Design review of an antibody Fv against a bacterial HicB family protein

The target is a bacterial protein of the HicB family, and the sequence used here may be only one domain of it.

Target sequence: MLKKYTLLYWQDGKWLVGRLRERSDVFSQGKTLSELESNIQEALSLMEDTDFENLPAGFKIKEMTVETQ

The site spans a sheet and a helix. The target's strands contribute Trp10, Asp12, Trp15, Val17, Arg19, Phe27, Ser28 and Gln29, its loops contribute Lys14 and Lys31, and its helical part contributes Asn39, Glu42, Ala43 and Leu46.

Starting Fv: VH: EVQLVESGGGLVKPGGSLRLSCAASGFTISEDIMHWVRQAPGKGLEWVSSILLSGIIIYYADSVKGRFTISRDNSGNSLFLQMNSLRVEDTAVYYCARQNTNDDDDDDHYGKINWGQGTLVTVSS VL: QSVLTQTPSASGTPGQRVTISCSGSRSLIGNHDIYWFQQFPGAAPQLLIYRNNKRPSGVPARFSGSKSDTSASLAISGLRSEDEAHYYCAATLPSVLKLVFGGGTKVTVL

The predicted pose of the binder on its target:
Amino acid sequence: MLKKYTLLYWQDGKWLVGRLRERSDVFSQGKTLSELESNIQEALSLMEDTDFENLPAGFKIKEMTVETQ
Amino acid sequence: EVQLVESGGGLVKPGGSLRLSCAASGFTISEDIMHWVRQAPGKGLEWVSSILLSGIIIYYADSVKGRFTISRDNSGNSLFLQMNSLRVEDTAVYYCARQNTNDDDDDDHYGKINWGQGTLVTVSS
Amino acid sequence: QSVLTQTPSASGTPGQRVTISCSGSRSLIGNHDIYWFQQFPGAAPQLLIYRNNKRPSGVPARFSGSKSDTSASLAISGLRSEDEAHYYCAATLPSVLKLVFGGGTKVTVL
Repeated sequence: MLKKYTLLYWQDGKWLVGRLRERSDVFSQGKTLSELESNIQEALSLMEDTDFENLPAGFKIKEMTVETQ
Repeated sequence: EVQLVESGGGLVKPGGSLRLSCAASGFTISEDIMHWVRQAPGKGLEWVSSILLSGIIIYYADSVKGRFTISRDNSGNSLFLQMNSLRVEDTAVYYCARQNTNDDDDDDHYGKINWGQGTLVTVSS
Repeated sequence: QSVLTQTPSASGTPGQRVTISCSGSRSLIGNHDIYWFQQFPGAAPQLLIYRNNKRPSGVPARFSGSKSDTSASLAISGLRSEDEAHYYCAATLPSVLKLVFGGGTKVTVL
């Protein structure tokens, strides 16, 4: 399933540095934007693989809609 | 020549703190990936933490998150590891390692890794 | 799963070829550069092979590295008594600045 994410990125020396707005624990770097995007995709995949670790078997998922300002 | 010299190891009780230092020469510490890697007595190598760029990009192993803090001082060309809330399982030789972010032949890959000689941390009553 | 698996030991007589394997997933080995480190008793690790198959200056040509999508290998041709050491493979994951180490292989020269 394709999901849309917002990459926040900037130049720091020879590196492009970035993080996802929707997941502040996902950040990385690259010498080009293409490398940064690839590294962000891998970092996100690694974080998603561990999102449910240490949860009891049979945990349940429910989506919530929350009003924010 | 790349050289890395660790210091600051010693004996500490569980729950205590230590600060490790790594003095670097032969390269600019802010331009490369710096790692802390540890080795418990008789065991294999275990990655602990890494830092790149002026401290903006930092990663930790899950076993040390919230207890260890990696940092660097560019003017002194030095790397640090602040270790708090130490546990017996943190007993190890701690190595500082440098990973070149450029290869001599190919900018598309990272290059050589250089190791320090290590500093022993013993967490025991 | 970010695990590299090495057999714990290997042995050979002087002059033999010894091969050490390092196994893992395609996402770990196939997608990343593999490094090999040599560690003598009581000493720090030393770089032996980087970027899958490259030897730094000073490493003898009898050491060679190779990899496939799920396996990396270190070969020692012409085994010598001074090659008795522990050997570690590692994958570098630049996206998260991580090193993933194998468990190490003790090479014994008989």

In the starting design, heavy-chain CDR-H2 lies on the strands, CDR-H3 reaches Trp15 and the two lysines, and light-chain CDR-L3 bridges strand and helix. Residues are numbered sequentially along each chain, not by an antibody scheme. Each mutant is made from, and compared with, the parent sequence, meaning the best design up to that point. All structures and outcomes here are computed predictions, and none has been checked by experiment.

Mutant 1. Light-chain Ser95 to Thr alters a CDR-L3 residue that hydrogen-bonds to target Ser28 through its backbone, lies against Asn39 and Glu42, and also hydrogen-bonds to Glu42. With this mutation in place, the Fv is predicted to bind much more loosely, and the parent sequence stays. No reliable bound arrangement emerges. Threonine keeps the hydroxyl but adds a methyl branch, so a likely explanation is that the space between strand and helix is too tight for it.

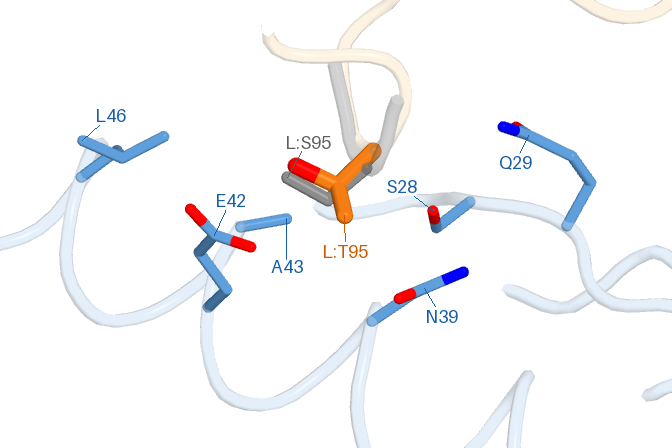
Light-chain Ser95 to Thr near target Ser28, Asn39 and Glu42, with the old side chain gray, the new one orange and target residues blue. These views use one predicted model apiece and draw its polar contacts as dashes; the discussion ignores those that don't recur across predictions.

Mutant 2. Heavy-chain Ile56 to Phe changes a CDR-H2 residue that only grazes target Trp10, Asp12 and Val17. The mutant behaves as an improved binder in the model and becomes the parent sequence. The new ring packs against target Trp10, Val17, Gly18, Arg19 and Phe27. Nearby, heavy-chain Leu53 gains contact with target Asp12, while heavy-chain Ile57 loses target Phe27. A broad aromatic side chain probably covers this largely hydrophobic patch better than the shorter isoleucine can.

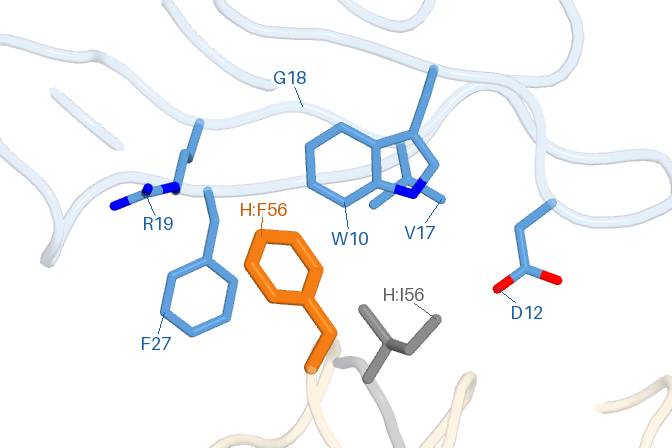
Heavy-chain Ile56 to Phe beside target Trp10, Val17, Arg19 and Phe27.

Mutant 3. Heavy-chain Leu52 to Ile, Asp107 to Gly and Tyr110 to Phe come together with light-chain Leu93 to Ile. In the parent, Leu52 rests on target Trp15 and Gln29, and Tyr110 on Trp15, while Asp107 and Leu93 just brush target Lys31 and Leu46, respectively. Against the target, this mutant is expected to perform worse than the parent and is set aside. Heavy-chain Ile52 keeps Trp15 but loses Gln29, Phe110 makes only faint contact, and the other two positions remain marginal. Heavy-chain Phe56 also loses target Gly18, Arg19 and Phe27. Thinner packing on the sheet may be responsible, but no single mutation can be blamed.

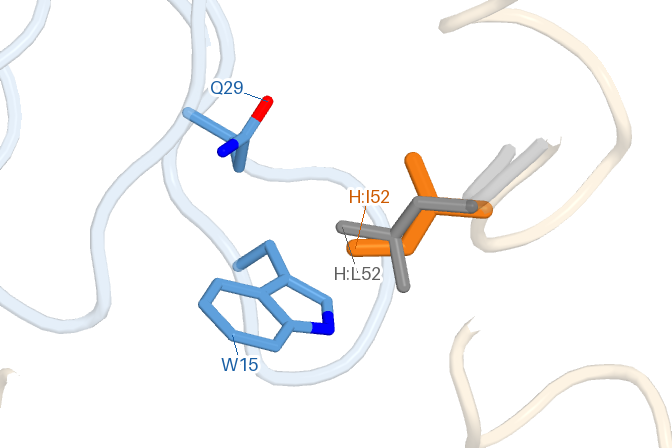
Heavy-chain Leu52 to Ile beside target Trp15 and Gln29.

Mutant 4. Heavy-chain Asn102 to Gln lengthens a CDR-H3 side chain that, in this parent, lightly touches target Lys14 and Lys31. Modelling suggests poorer binding, so Asn102 stays. The glutamine skims only Lys14, and heavy-chain Phe56 again loses target Gly18, Arg19 and Phe27. The small local change does not explain the result well, though the longer side chain may shift how the Fv sits.

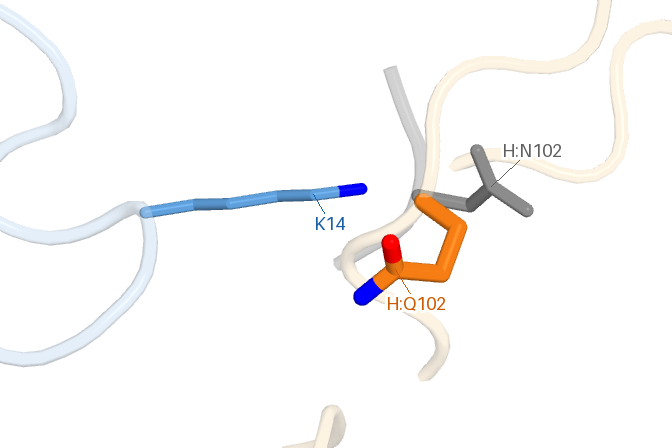
Heavy-chain Asn102 to Gln near target Lys14.

Mutant 5. Heavy-chain Thr101 to Asp puts a charge on a CDR-H3 residue that hydrogen-bonds to target Lys14, packs against Trp15 and bonds to Lys31 through its backbone. The mutation is predicted to impair binding severely and is dropped. Yet the aspartate forms a salt bridge with Lys14 and keeps the Trp15 and Lys31 contacts. Heavy-chain Phe56 loses the same target contacts as before, with Ile57 taking over Phe27. Plausibly, an exposed salt bridge cannot repay the cost of stripping water from a carboxylate beside the tryptophan, especially in a loop already rich in aspartates.

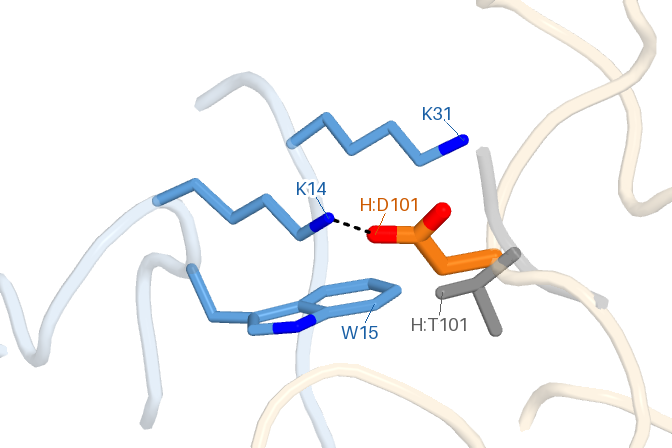
Heavy-chain Thr101 to Asp among target Lys14, Trp15 and Lys31.

Mutant 6. The heavy chain takes Leu52 to Phe, Thr101 to Asp, Asn102 to Asp and Tyr110 to Arg. Leu52, Thr101 and Tyr110 all pack against target Trp15 in the parent, and Asn102 lies at the fringe of the two target lysines. The computed effect on binding is negative, and the parent is retained. Heavy-chain Phe52 keeps target Trp15 and Gln29, and Asp102 pairs with Lys14, but Asp101 holds only Trp15 and Arg110 has no stable contact. Charging the residues around Trp15 may be the problem. The predicted loss is smaller than with Asp101 alone, so something among the other mutations may partly compensate.

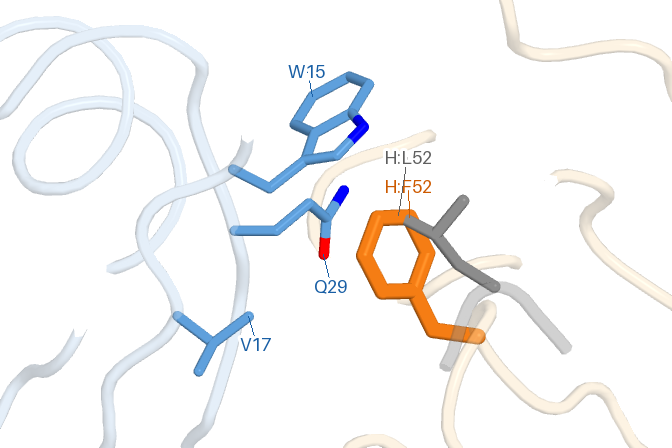
Heavy-chain Leu52 to Phe beside target Trp15, Val17 and Gln29.

Mutant 7. Heavy-chain Leu53 to Pro, Thr101 to Val and Asp107 to Thr join light-chain Pro94 to Ala. Leu53 lies on target Asp12 and Trp15, Thr101 engages Lys14, Trp15 and Lys31, Asp107 grazes Lys31, and the Pro94 backbone bonds to Gln29. With these adopted, the Fv is expected to bind more loosely, so none is kept. Heavy-chain Pro53 loses target Asp12, and Val101, lacking a hydroxyl, loses the Lys14 bond. Heavy-chain Thr107 packs on Lys31, and light-chain Ala94 preserves the backbone bond. Heavy-chain Glu31 gains a salt bridge to Lys14, while Phe56 again loses target Phe27 among other contacts. These mixed changes point to no single cause.

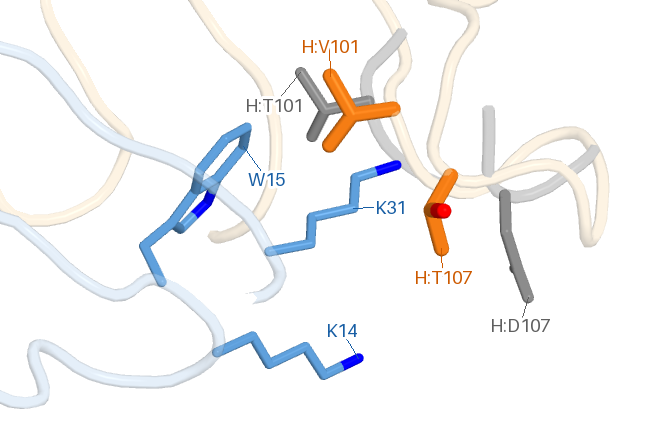
Heavy-chain Thr101 to Val and Asp107 to Thr near target Lys14, Trp15 and Lys31.

Mutant 8. Heavy-chain Leu52 to Phe, Phe56 to Ile, Ile57 to Leu and Thr101 to Asp are combined. In the parent, Leu52 and Thr101 flank target Trp15, Phe56 covers the patch around Trp10 and Phe27, and Ile57 rests on Val17 and Ser28. The mutant behaves as a badly compromised binder in the model and is discarded. Its placement on the target is too uncertain for contacts to be read. It both undoes mutant 2 and repeats mutant 5, which could account for the result without implicating the other two mutations.

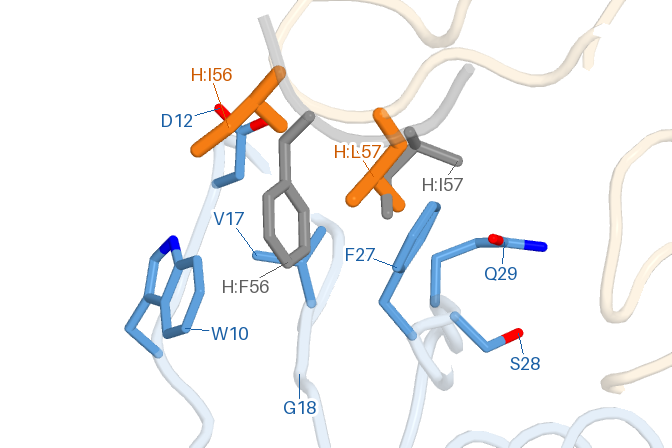
Heavy-chain Ile57 to Leu and Phe56 to Ile near target Trp10, Val17, Phe27 and Ser28.

Mutant 9. Heavy-chain Ile57 to Pro accompanies light-chain Thr92 to Tyr, Leu93 to Arg and Val96 to Ile. Ile57 packs on target Val17 and Ser28, Thr92 has no consistent contact, Leu93 brushes Leu46, and Val96 lies on Ala43 and Leu46. Against the target, the mutant is predicted to outperform the parent, and all four mutations carry forward. Heavy-chain Pro57 adds target Phe27 and Gln29. Light-chain Arg93 forms a salt bridge with Glu42 and packs on Leu46, Ile96 keeps only Leu46, and Tyr92 stays clear of the target. Heavy-chain Ser54 now bonds to target Asp12, while heavy-chain Tyr59 and light-chain Leu97 engage Gln29. Arginine's pairing with the acidic helix and proline's compact fit are plausible contributors, though neither is isolated. Heavy-chain Phe56 loses target Gly18 and Arg19 here too, so those contacts appear dispensable.

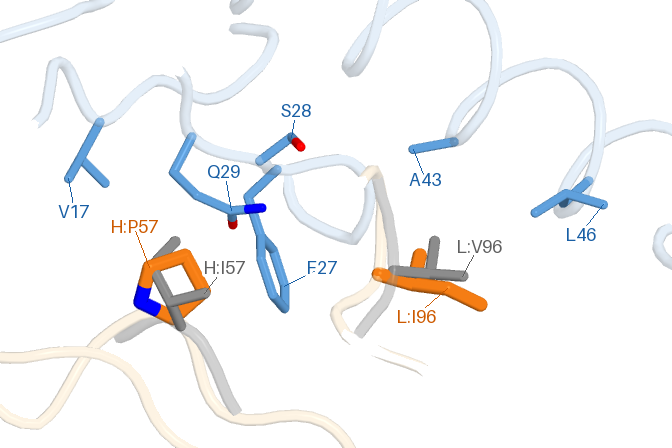
Heavy-chain Ile57 to Pro and light-chain Val96 to Ile near target Val17, Phe27, Gln29, Ala43 and Leu46.

Mutant 10. Heavy-chain Thr101 to Asp is tested in the new parent, where the threonine bonds to target Lys14 and Lys31 and packs on Trp15. The calculation suggests poorer binding, and threonine remains. This time the aspartate makes no salt bridge and retains only Trp15. Since Asp101 is unfavorable both with and without the bridge, the charge itself probably suits this position poorly.

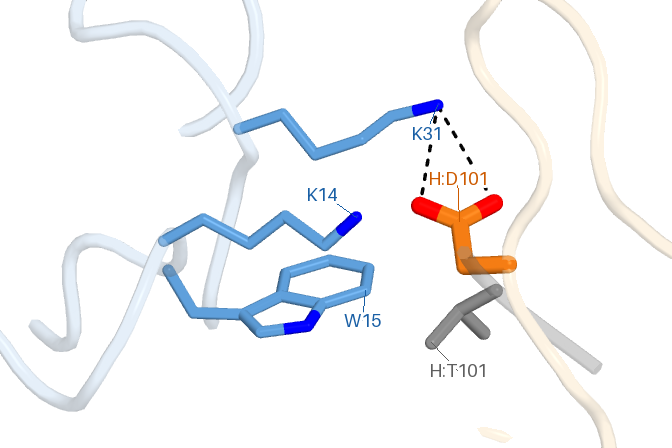
Heavy-chain Thr101 to Asp beside target Lys14, Trp15 and Lys31.

Mutant 11. Heavy-chain Ser54 to Val and Pro57 to Leu are paired with light-chain Pro94 to Ala and Ser95 to Ile. Ser54 bonds to target Asp12, Pro57 lies across Val17, Phe27, Ser28 and Gln29, Pro94 bonds to Gln29, and Ser95 links Ser28 with Asn39 and Glu42. The set is predicted to impair binding greatly and is rejected. No dependable complex is obtained. Two hydrogen-bonding hydroxyls disappear, and light-chain position 95 again receives a branched side chain. That fits the crowding inferred from mutant 1, although any of the four mutations could contribute.

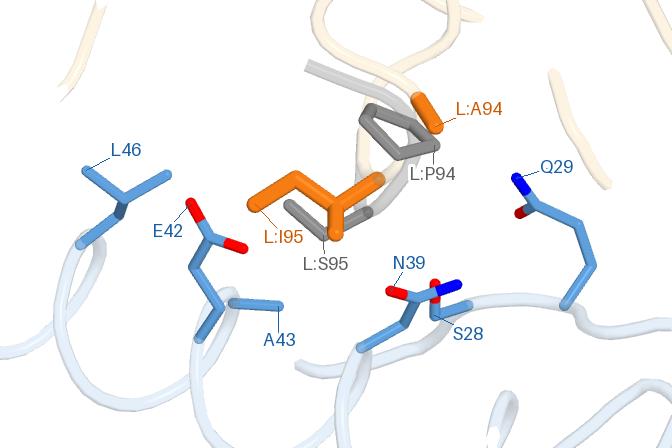
Light-chain Ser95 to Ile and Pro94 to Ala near target Ser28, Gln29, Asn39 and Glu42.

Mutant 12. Heavy-chain Leu53 to His, Ser54 to Gly and Asp103 to Leu come with light-chain Leu97 to Arg. Leu53 packs on target Trp15, Ser54 bonds to Asp12, Asp103 forms a salt bridge with Lys31, and Leu97 rests on Gln29. The modelled effect on binding is strongly negative, leaving the parent unchanged. Heavy-chain His53 keeps Trp15 and light-chain Arg97 adds a hydrogen bond to Gln29, but the Asp12 bond and Lys31 salt bridge vanish. Heavy-chain Phe56 loses target Trp10, Pro57 loses Val17 and Ser28, and heavy-chain Asp62 approaches the like-charged target Glu53. The Fv seems to shift off its hydrophobic footing, though which mutation drives this is unclear.

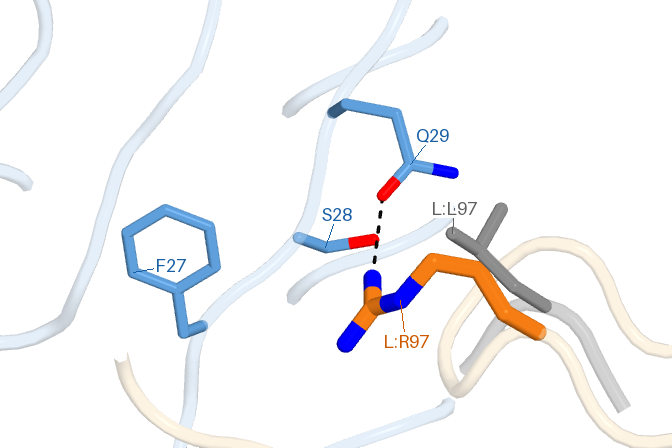
Light-chain Leu97 to Arg near target Phe27, Ser28 and Gln29.

Mutant 13. Heavy-chain Gly111 to Asn alters a CDR-H3 position with no lasting target contact. Once it is adopted, the Fv is predicted to bind more tightly, and this becomes the parent sequence. The asparagine makes no steady contact either. Elsewhere, heavy-chain Tyr59 packs on target Gln29 and the light-chain Ser95 backbone bonds to it, while heavy-chain Pro57 loses target Ser28 and Thr101 loses its bonds to Lys14. The effect is presumably indirect, perhaps because replacing a flexible glycine steadies the loop. It also suggests that bonding to Lys14 is not essential.

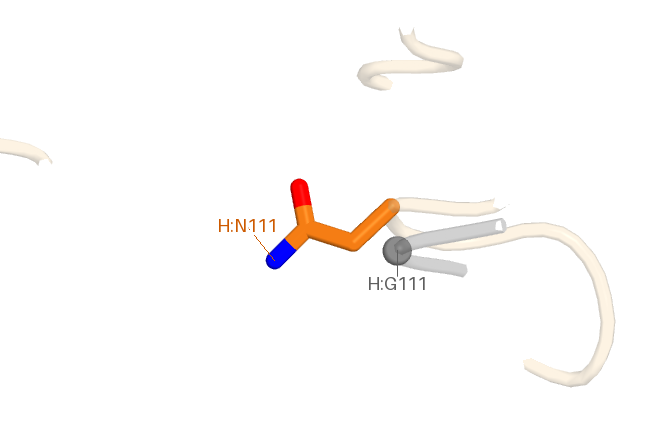
Heavy-chain Gly111 to Asn, with no target residue close enough to be drawn.

Mutant 14. Heavy-chain Phe56 to Arg replaces the ring that packs on target Trp10, Val17 and Phe27. In the model, the mutant behaves as a far weaker binder, so phenylalanine stays. Arginine merely grazes Trp10. Heavy-chain Ile33 also loses target Trp15, and the Gln29 contacts gained in mutant 13 disappear. A flexible, charged side chain probably cannot cover this hydrophobic patch, and target Arg19 nearby may repel it. Of the three residues tried here, only the aromatic one packs fully.

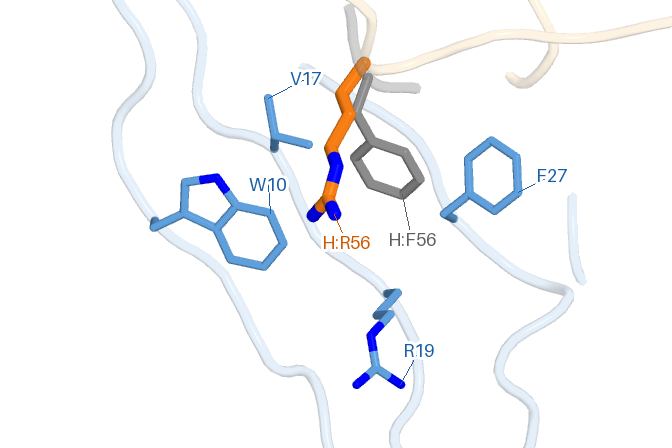
Heavy-chain Phe56 to Arg beside target Trp10, Val17, Arg19 and Phe27.

Mutant 15. Heavy-chain Asp104 to Ala removes a CDR-H3 charge that only just reaches target Lys14. Against the target, the mutant is expected to perform about on par with the parent, which is kept. Alanine has no regular contact, so the aspartate's glancing one probably contributes little.

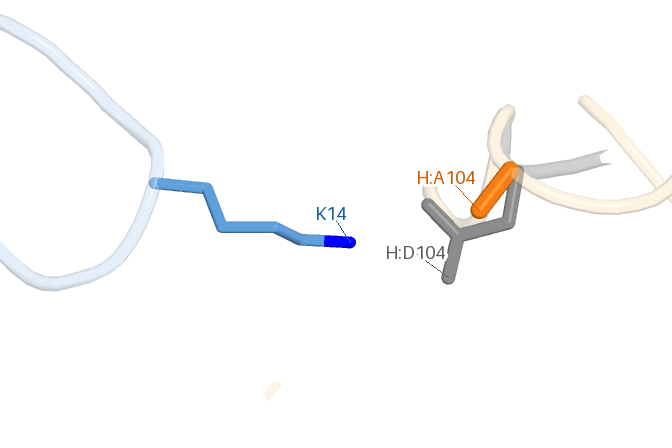
Heavy-chain Asp104 to Ala near target Lys14.

The best design overall is mutant 13. It carries heavy-chain Ile56 to Phe, Ile57 to Pro and Gly111 to Asn, with light-chain Thr92 to Tyr, Leu93 to Arg and Val96 to Ile. Its interface is modelled with confidence, and it is predicted to bind far better than the starting Fv.

Final Fv: VH: EVQLVESGGGLVKPGGSLRLSCAASGFTISEDIMHWVRQAPGKGLEWVSSILLSGFPIYYADSVKGRFTISRDNSGNSLFLQMNSLRVEDTAVYYCARQNTNDDDDDDHYNKINWGQGTLVTVSS VL: QSVLTQTPSASGTPGQRVTISCSGSRSLIGNHDIYWFQQFPGAAPQLLIYRNNKRPSGVPARFSGSKSDTSASLAISGLRSEDEAHYYCAAYRPSILKLVFGGGTKVTVL

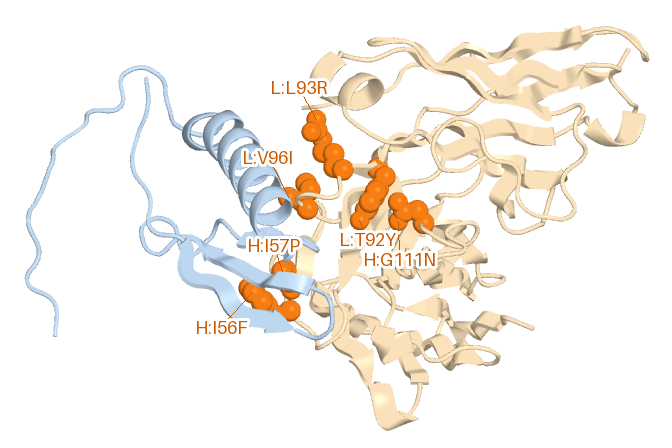
The whole final complex, with the target pale blue, the binder pale orange and the side chains that differ from the start shown as orange spheres.

On the sheet, the predictions favor hydrophobic coverage, most clearly an aromatic ring at heavy-chain 56 against target Trp10, Val17 and Phe27. In the best model, compact heavy-chain Pro57 shares that patch, while heavy-chain Ile33, Leu52, Leu53 and an uncharged Thr101 surround target Trp15. Target Gln29 is held by heavy-chain Tyr59, light-chain Leu97 and the backbone of light-chain Pro94 and Ser95. Heavy-chain Ser54 and Asp103 supply polar partners for target Asp12 and Lys31, though neither is tested alone.

At the helix, the predictions favor a small, unbranched serine at light-chain 95. It joins light-chain His32 and Arg93 around target Glu42, with light-chain Ile96 on target Leu46. Away from the contact surface, asparagine is preferred to glycine at heavy-chain 111, and heavy-chain 104 appears tolerant of alanine. The predictions argue against branching at light-chain 95, arginine at heavy-chain 56 and glutamine at heavy-chain 102. They also disfavor aspartate at heavy-chain 101, even when it forms a salt bridge with target Lys14.